Mutating a minibinder against a putative N-acetyltransferase

The target is a putative N-acetyltransferase of the MSMEG_0567 N-terminal domain family, from Desulfitobacteriaceae.

Target sequence: MAKYELKVAESREEIKQYEEVRRAVFVNEQGIFNEDDSDDYDTIAVPIIAVEAESGRVAGVVRCYPIENGDWVGGRLAVLPEFRGRLGALLVRKAMEEVQGRGCRIFYAHIQEQNVKFFERLGWSLTGKSSVFSNVVHYDMKVVF

Starting binder: GVPEIAAILDELIRLSKDPTPENLKKQQEYFKKYFIAMKNLPMEELSEEDFKAIQRSRKILTKLEKEFGIELDEQKRRQ

Folding the sequences together gives this model.
């Protein structure tokens, strides 16, 4: 069974691989973004990576960033196809730990419908709000600490 | 460059210590300046020392954003 080290990306190589995983999933695989999935929130975001112990490769990523009132937003959860399985849950739990340690009250995310049950199993709840992005419905979900 | 980003951050820190309505407006302007300077920064060309300095400045900005909240372009943050 693959072992992962989950951490905040800090080195130049870690940040490069973090960006490459996002691009591989959101630009190349899903086609949600044209050329680049970066935005202004990346300047303040905490970039979290999962490093596969055997290869040293970054296998998956997630980000989180603060908003007003001590609340945080998570996003850009991406796992390379060859590492899919339980890694998504590990990344979400790591993001929850990181924001909780940083004083987060409420942690929000915009979740595609197919992932709502997955997030509910991790302790997240629907807020009742939804939105459409790239013709896909997203549901606001939260976890309260 | 790196000196410009450091100067912008120093001003943001100074403004955060006296959060009058006027200074909060100035702070929003300097957040915008910080984001622009970061977008223009050739990250791949930075020395390791400058790269680490930039990463430290980002951590400080994240703490300031947590405290003061900046309206960013929400269209790009979805997914």
């Amino acid at each position: 069974m693959a072992k992962y080290e989950l951490k905040v990306a800090e080195s130049r190589e870690e940040i490069k691989q973090y960006e490459e995983v996002r691009r591989a999933v959101f630009v190349n695989e899903q086609g949600i973004f044209n050329e680049d999935d970066s935005d202004d929130y990346d300047t303040i975001a905490v970039p979290i990576i999962a490093v596969e112990a055997e290869s040293g490769r970054v296998a998956g990523v997630v980000r989180c960033y603060p908003i007003e009132n001590g609340d945080w937003v998570g996003g850009r959860l991406a796992v390379l196809p060859e590492f899919r399985g339980r890694l998504g849950a590990l990344l979400v739990r790591k993001a929850m730990e990181e924001v909780q340690g940083r004083g987060c009250r409420i942690f929000y995310a915009h979740i595609q419908e197919q992932n709502v049950k997955f997030f509910e199993r991790l302790g997240w709840s629907l807020t009742g709000k939804s939105s459409v992005f790239s013709n896909v419905v997203h549901y606001d979900m939260k976890v309260v600490f | 460059g790196v000196p410009e980003i450091a100067a912008i951050l120093d001003e943001l820190i100074r403004l955060s210590k006296d959060p009058t309505p006027e200074n909060l407006k100035k702070q929003q302007e300097y957040f915008k300046k910080y984001f622009i300077a970061m977008k223009n920064l050739p990250m791949e060309e930075l020395s390791e020392e400058d790269f680490k300095a930039i990463q430290r400045s980002r951590k400080i900005l994240t703490k300031l954003e947590k405290e003061f909240g900046i309206e960013l372009d929400e269209q790009k943050r979805r997914q």

All structures and binding outcomes here were computed, and none was measured.

1. The first mutation was D73S, in the binder's third helix, where the aspartate only grazed target Y41. Predicted affinity hardly moved, so the starting design remained the current lead. The serine just brushed target D40, suggesting that neither residue had a useful partner within reach.

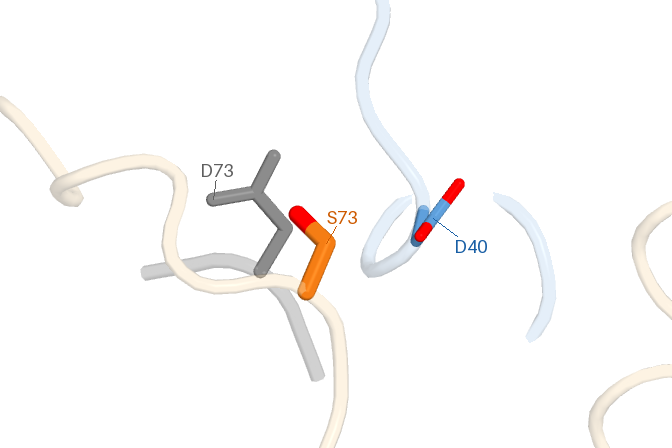
D73S near target D40, with the old side chain gray, the new one orange and target residues blue. Dashes in these pictures mark polar contacts in a single prediction; the text follows the consensus of the predictions, so the two can differ.

2. T62I replaced a third-helix threonine that hydrogen-bonded to the backbone of target I44 and rested on target P66. The variant was predicted to bind about equally well and was not kept. Isoleucine lay against target I44, P66 and W72, so added nonpolar contact may have offset the lost hydrogen bond.

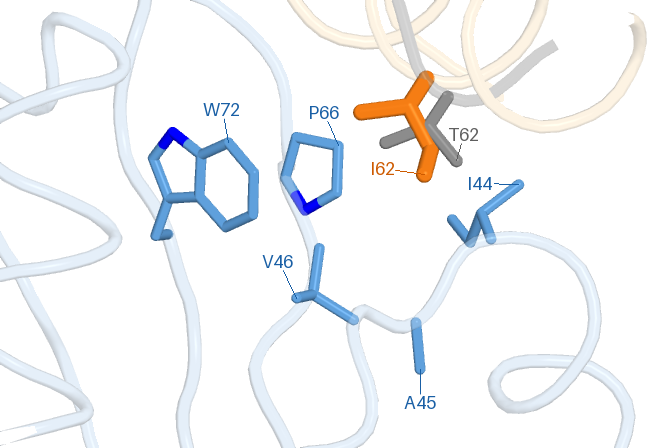
T62I with target I44, P66 and W72.

3. G69L changed a third-helix glycine that had no lasting contact with the target. It was expected to enhance affinity and became the current lead. Leucine settled against target P66, I67 and E68, and the binder shifted: its I70 reached target G70, while its E65, L72 and Q79 left target P66, Y41 and F26, respectively. The leucine probably supplied a new anchor and may also have steadied the helix.

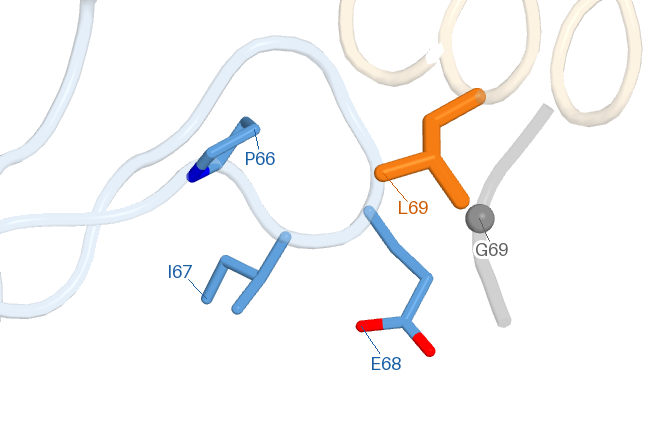
G69L with target P66, I67 and E68.

4. In M38E+F51L+Q55M, second-helix M38 had touched target T43. On the third helix, F51 had covered target S11, R12 and I15, and Q55 had skimmed target E10 and I15. Predicted binding was far weaker, and the set was dropped. The variant could not be placed reliably, leaving the cause unclear, though losing the aromatic ring is one candidate.

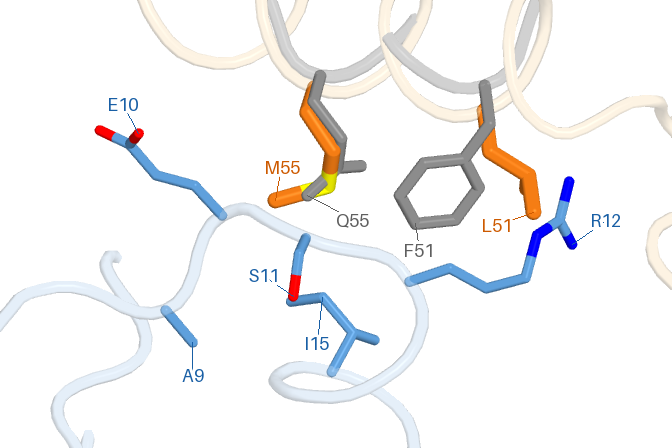
F51L+Q55M overlaid on the earlier pose, with target E10, S11, R12 and I15.

5. L61I reshaped a third-helix side chain that pressed against target I44. This was expected to reduce affinity sharply and was discarded. Isoleucine hardly reached target T43 and I44, although binder K59 gained packing against target E10. Branching closer to the backbone probably spoiled the fit that leucine had.

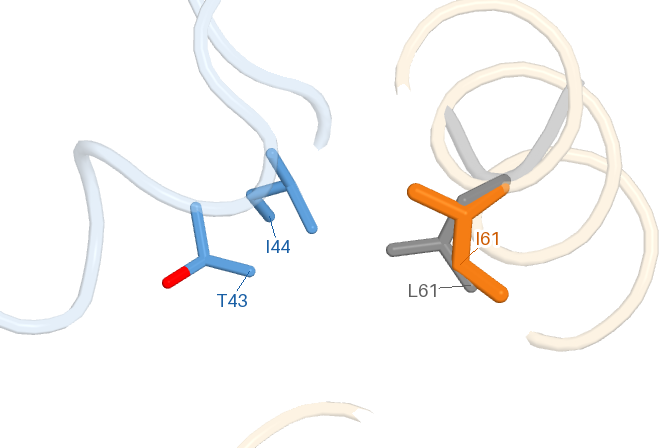
L61I beside target T43 and I44.

6. E48D+F51I+D73E altered the third helix, where E48 formed a salt bridge with target R12, F51 lay over target S11, R12 and I15, and D73 now touched target N69. The variant was predicted to bind far more weakly, and the current lead stood. No dependable pose emerged, but shortening both side chains beside target R12 may have undermined that patch.

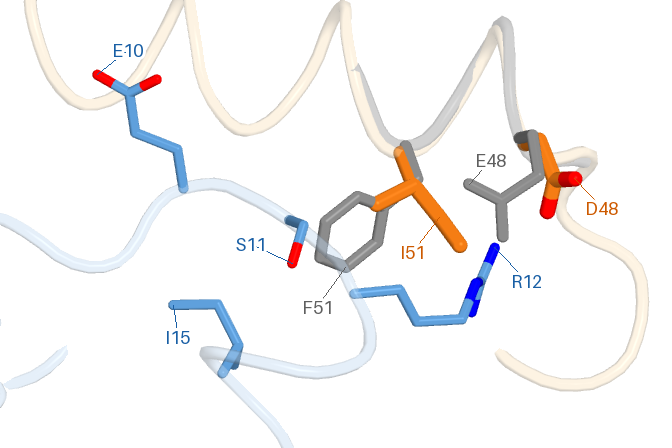
E48D+F51I overlaid on the earlier pose, with target S11, R12 and I15.

7. D73S came up again, this time with the aspartate resting against target N69. The variant was predicted to bind much more tightly and became the current lead. Serine kept that contact and hydrogen-bonded to both the backbone and side chain of target N69. The shift that came with G69L had apparently given a previously neutral mutation a partner.

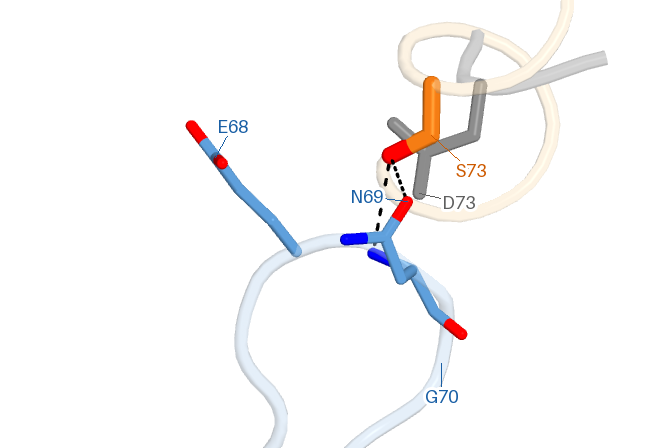
D73S with target E68, N69 and G70.

8. Y34H exchanged a second-helix tyrosine that leaned on target T43. Expected affinity fell steeply, so tyrosine stayed. Histidine made no persistent contact, binder F35 lost target I44 while gaining D40, and binder R58 lost its hydrogen bond to the target T43 backbone. The larger ring probably helped seat its neighbors.

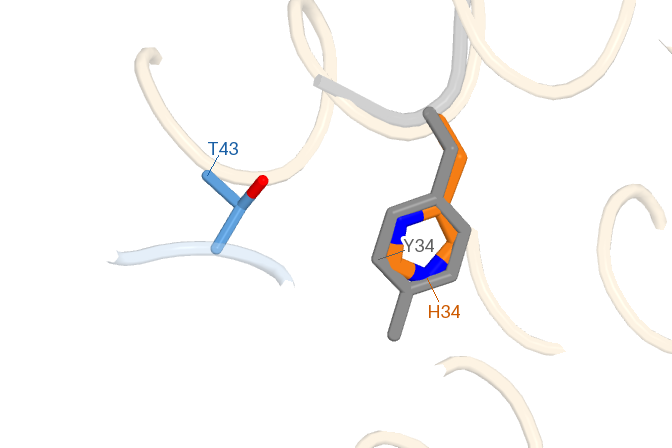
Y34H beside target T43.

9. F51S+L61I+L69S ran along the third helix, replacing the residues against target S11 and R12, target I44, and target P66 to E68, respectively. It was expected to reduce affinity greatly and was set aside. The binder's placement became uncertain. L61I had already been costly alone, and the small, polar serines probably removed more packing.

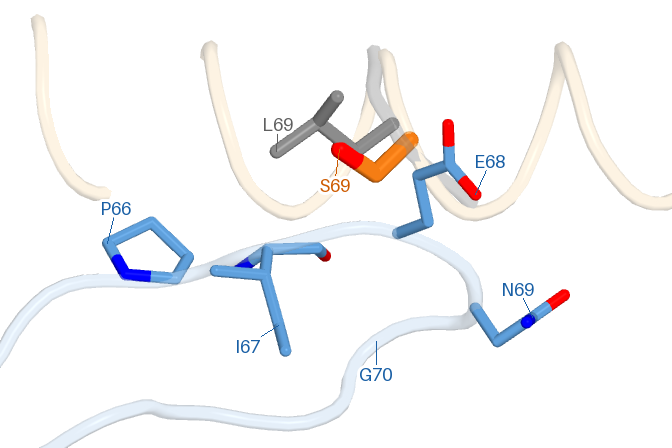
L69S overlaid on the earlier pose, with target P66 through G70.

10. E44K+L69M changed a binder loop glutamate that grazed target R12, and the leucine on target P66, I67 and E68. Much weaker binding was predicted, and neither mutation was kept. There was no trustworthy pose to explain why. Lysine might be repelled by target R12, or flexible methionine might anchor less well than leucine.

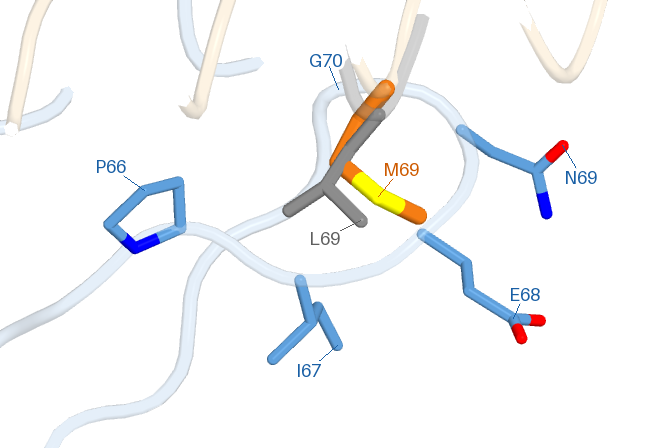
L69M overlaid on the earlier pose, with target P66 through G70.

11. F35T+K66A shrank two side chains. Second-helix F35 had sat on target T43 and I44, while third-helix K66 had touched target P66 and W72 and hydrogen-bonded to the target R102 backbone. Predicted to bind more tightly, this variant became the current lead. Threonine met target D40, and alanine still touched target P66. Binder K39 gained a salt bridge to target D40, and binder Q55 a hydrogen bond to the target E10 backbone. Less bulk may have let these polar contacts form, though neither mutation was tested alone.

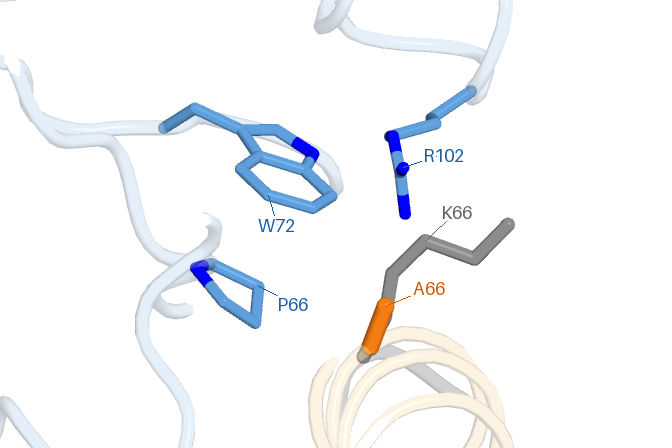
K66A with target P66, W72 and R102.

12. In M38Q+R58Q+A66I, M38 had contacted target T43, third-helix R58 had hydrogen-bonded to the backbone of target D42, T43 and A45, and A66 had touched target P66. The combination was expected to reduce affinity severely and was rejected. Both glutamines made only faint contact, isoleucine added target W72, and binder I70 lost target G70. Lost methionine packing, lost positive charge or extra bulk could each be responsible.

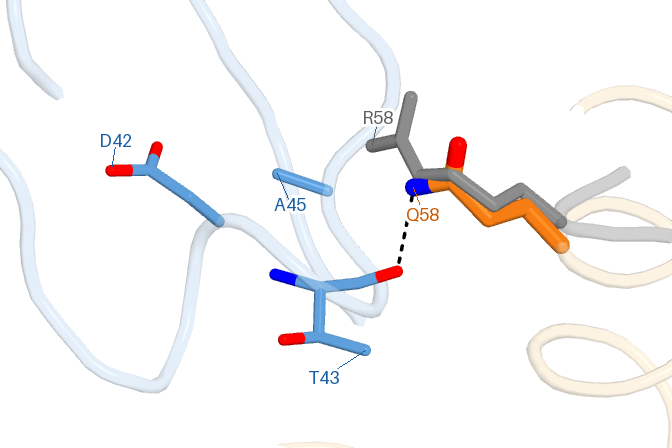
R58Q with target D42, T43 and A45.

13. Q55F replaced the glutamine that hydrogen-bonded to the target E10 backbone. The variant was predicted to bind far more weakly and went no further. Phenylalanine lay against target A9 and E10, but its ring cannot make that bond and may be too bulky for this spot.

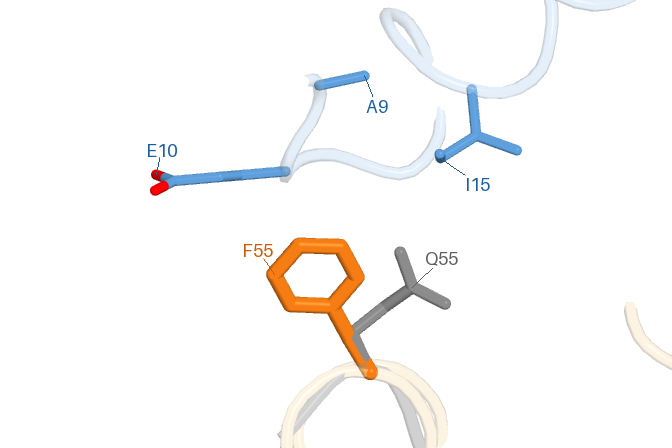
Q55F with target A9, E10 and I15.

14. E48L+R77L swapped the glutamate paired with target R12 and a late third-helix arginine that brushed target N69. Predicted affinity dropped a long way, leaving the current lead in place. No clear binding arrangement was found. Losing the salt bridge seems the likelier cause, though the two effects were not separated.

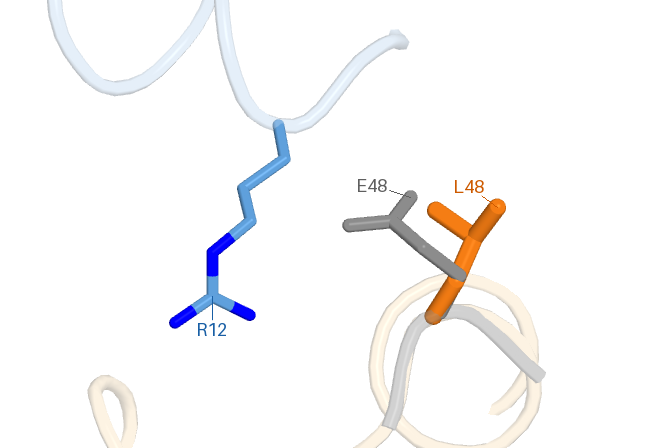
E48L beside target R12.

15. R58K+E65A+Q75Y fell within the third helix. R58 had bonded to the backbone of target D42, T43 and A45, E65 had touched target I44, and Q75 had no regular partner. The set was expected to enhance affinity and became the current lead. Lysine only skimmed target D42 and T43, alanine stayed on target I44, and tyrosine found no partner. Binder L61 gained target T43, while binder T62 lost target P66. These contacts do not readily explain the gain, although removing a negative charge near an acidic surface may have helped.

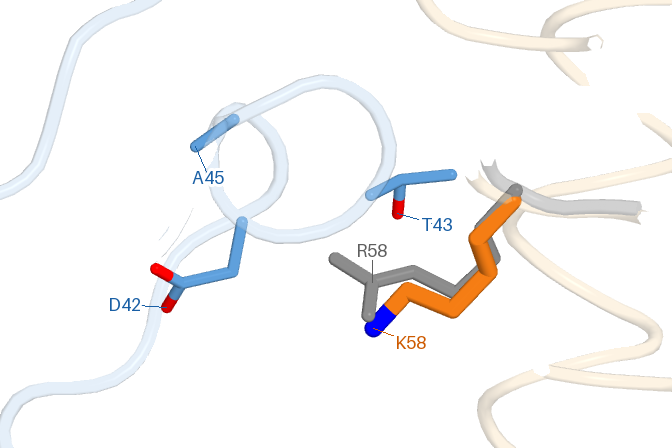
R58K with target D42, T43 and A45.

16. E44N+F51E+L61E changed the loop residue grazing target R12, the ring on target S11 and R12, and the leucine on target T43 and I44. The variant was predicted to bind much more weakly and was dropped. It had no reliable pose, plausibly because charged glutamates are costly to bury where nonpolar side chains had fitted.

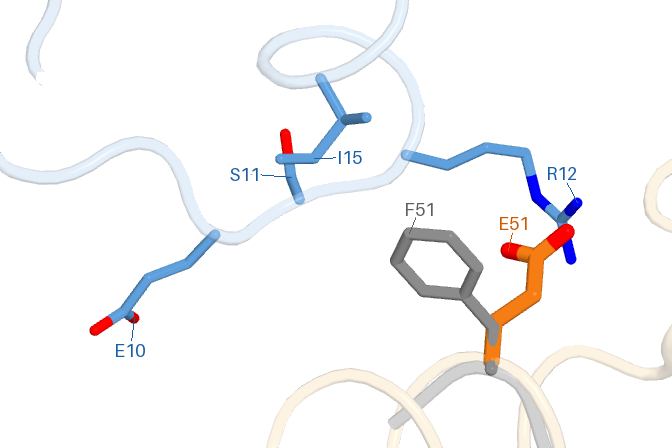
F51E overlaid on the earlier pose, with target E10, S11, R12 and I15.

17. K39R+I70M replaced the second-helix lysine paired with target D40 and the third-helix isoleucine on target G70. Expected affinity was essentially unchanged, as was the current lead. Arginine preserved the salt bridge, and methionine touched target N69 and G70, so both probably did their predecessors' jobs.

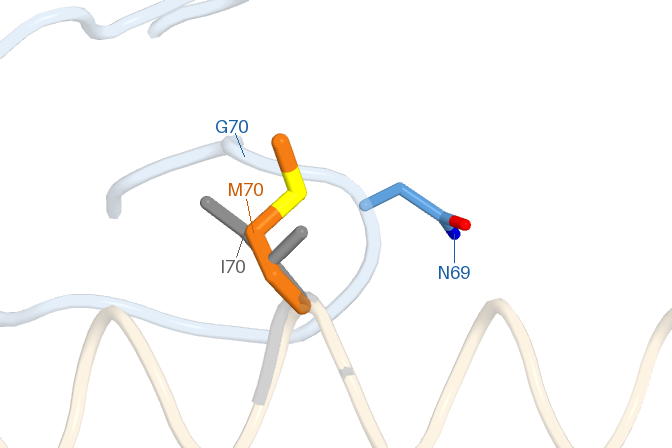
I70M with target N69 and G70.

18. I70L changed only that isoleucine against target G70. Binding was predicted to be about as tight as before, and isoleucine was retained. Leucine touched target N69 instead, suggesting that this position accepts several nonpolar shapes.

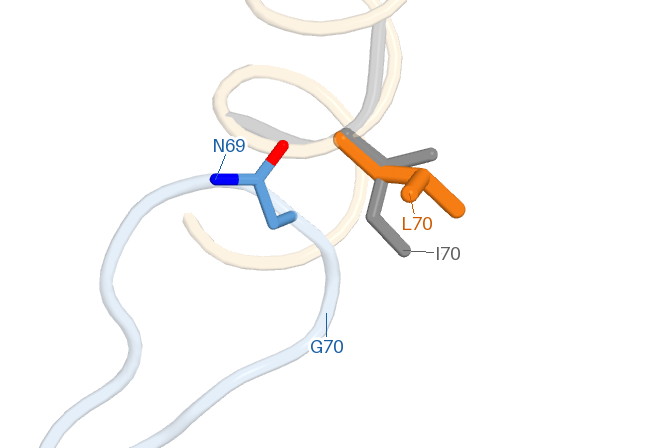
I70L with target N69 and G70.

19. T35H+L69I replaced the threonine on target D40 and T43 and the leucine on target P66, I67 and E68. The pair was expected to reduce affinity greatly and was not adopted. Histidine hydrogen-bonded to target D40 and T43, and isoleucine kept leucine's partners. However, binder K39 lost its salt bridge to target D40, and binder S73 lost its packing and side-chain hydrogen bond with target N69. Those indirect losses probably outweighed the new bonds.

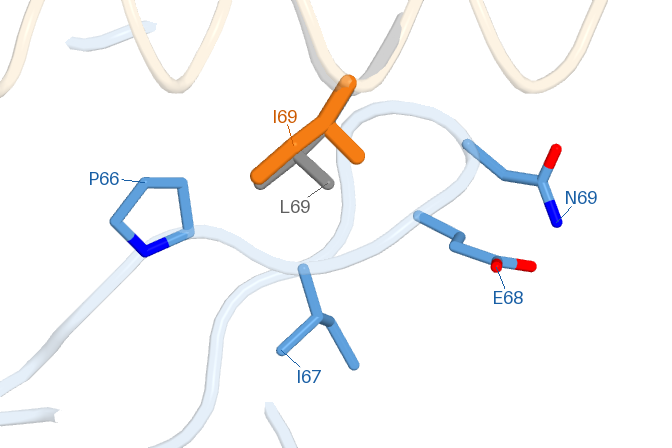
L69I with target P66, I67, E68 and N69.

The best design came from trial 15 and carried F35T+R58K+E65A+K66A+G69L+D73S+Q75Y. It was predicted to bind far more tightly than the starting binder, with a confidently modelled interface.

Final binder: GVPEIAAILDELIRLSKDPTPENLKKQQEYFKKYTIAMKNLPMEELSEEDFKAIQRSKKILTKLAAEFLIELSEYKRRQ

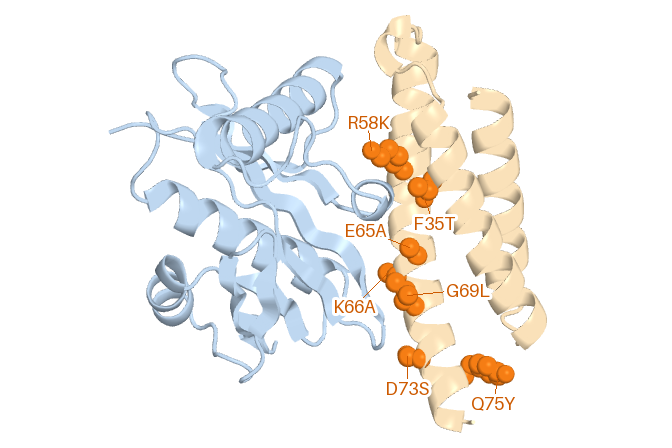
The final complex, with the target pale blue, the binder pale orange and the mutated side chains as orange spheres.

For this target, the predictions favor a binder that holds three patches. Around target E10 to R12, they favor an acidic E48, an aromatic F51, a hydrogen-bonding Q55 and a basic K59 on the binder, supported by backbone hydrogen bonds from its M43 and L46. Around target D40 to I44, they favor packing from binder Y34 and L61 and a positive charge at position 39, with small residues at 35 and 65 having succeeded within combinations. Along target P66 to G70, they favor leucine at binder position 69 together with serine at 73, while position 70 accepts isoleucine, leucine or methionine.

The predictions argue against histidine at binder position 34, phenylalanine at 55 and isoleucine at 61. Every combination that replaced binder E48, F51 or L69 also fared badly, although those mutations were never isolated. Even a similar side chain, or one that adds hydrogen bonds, is best avoided if it loosens the modelled contacts around it.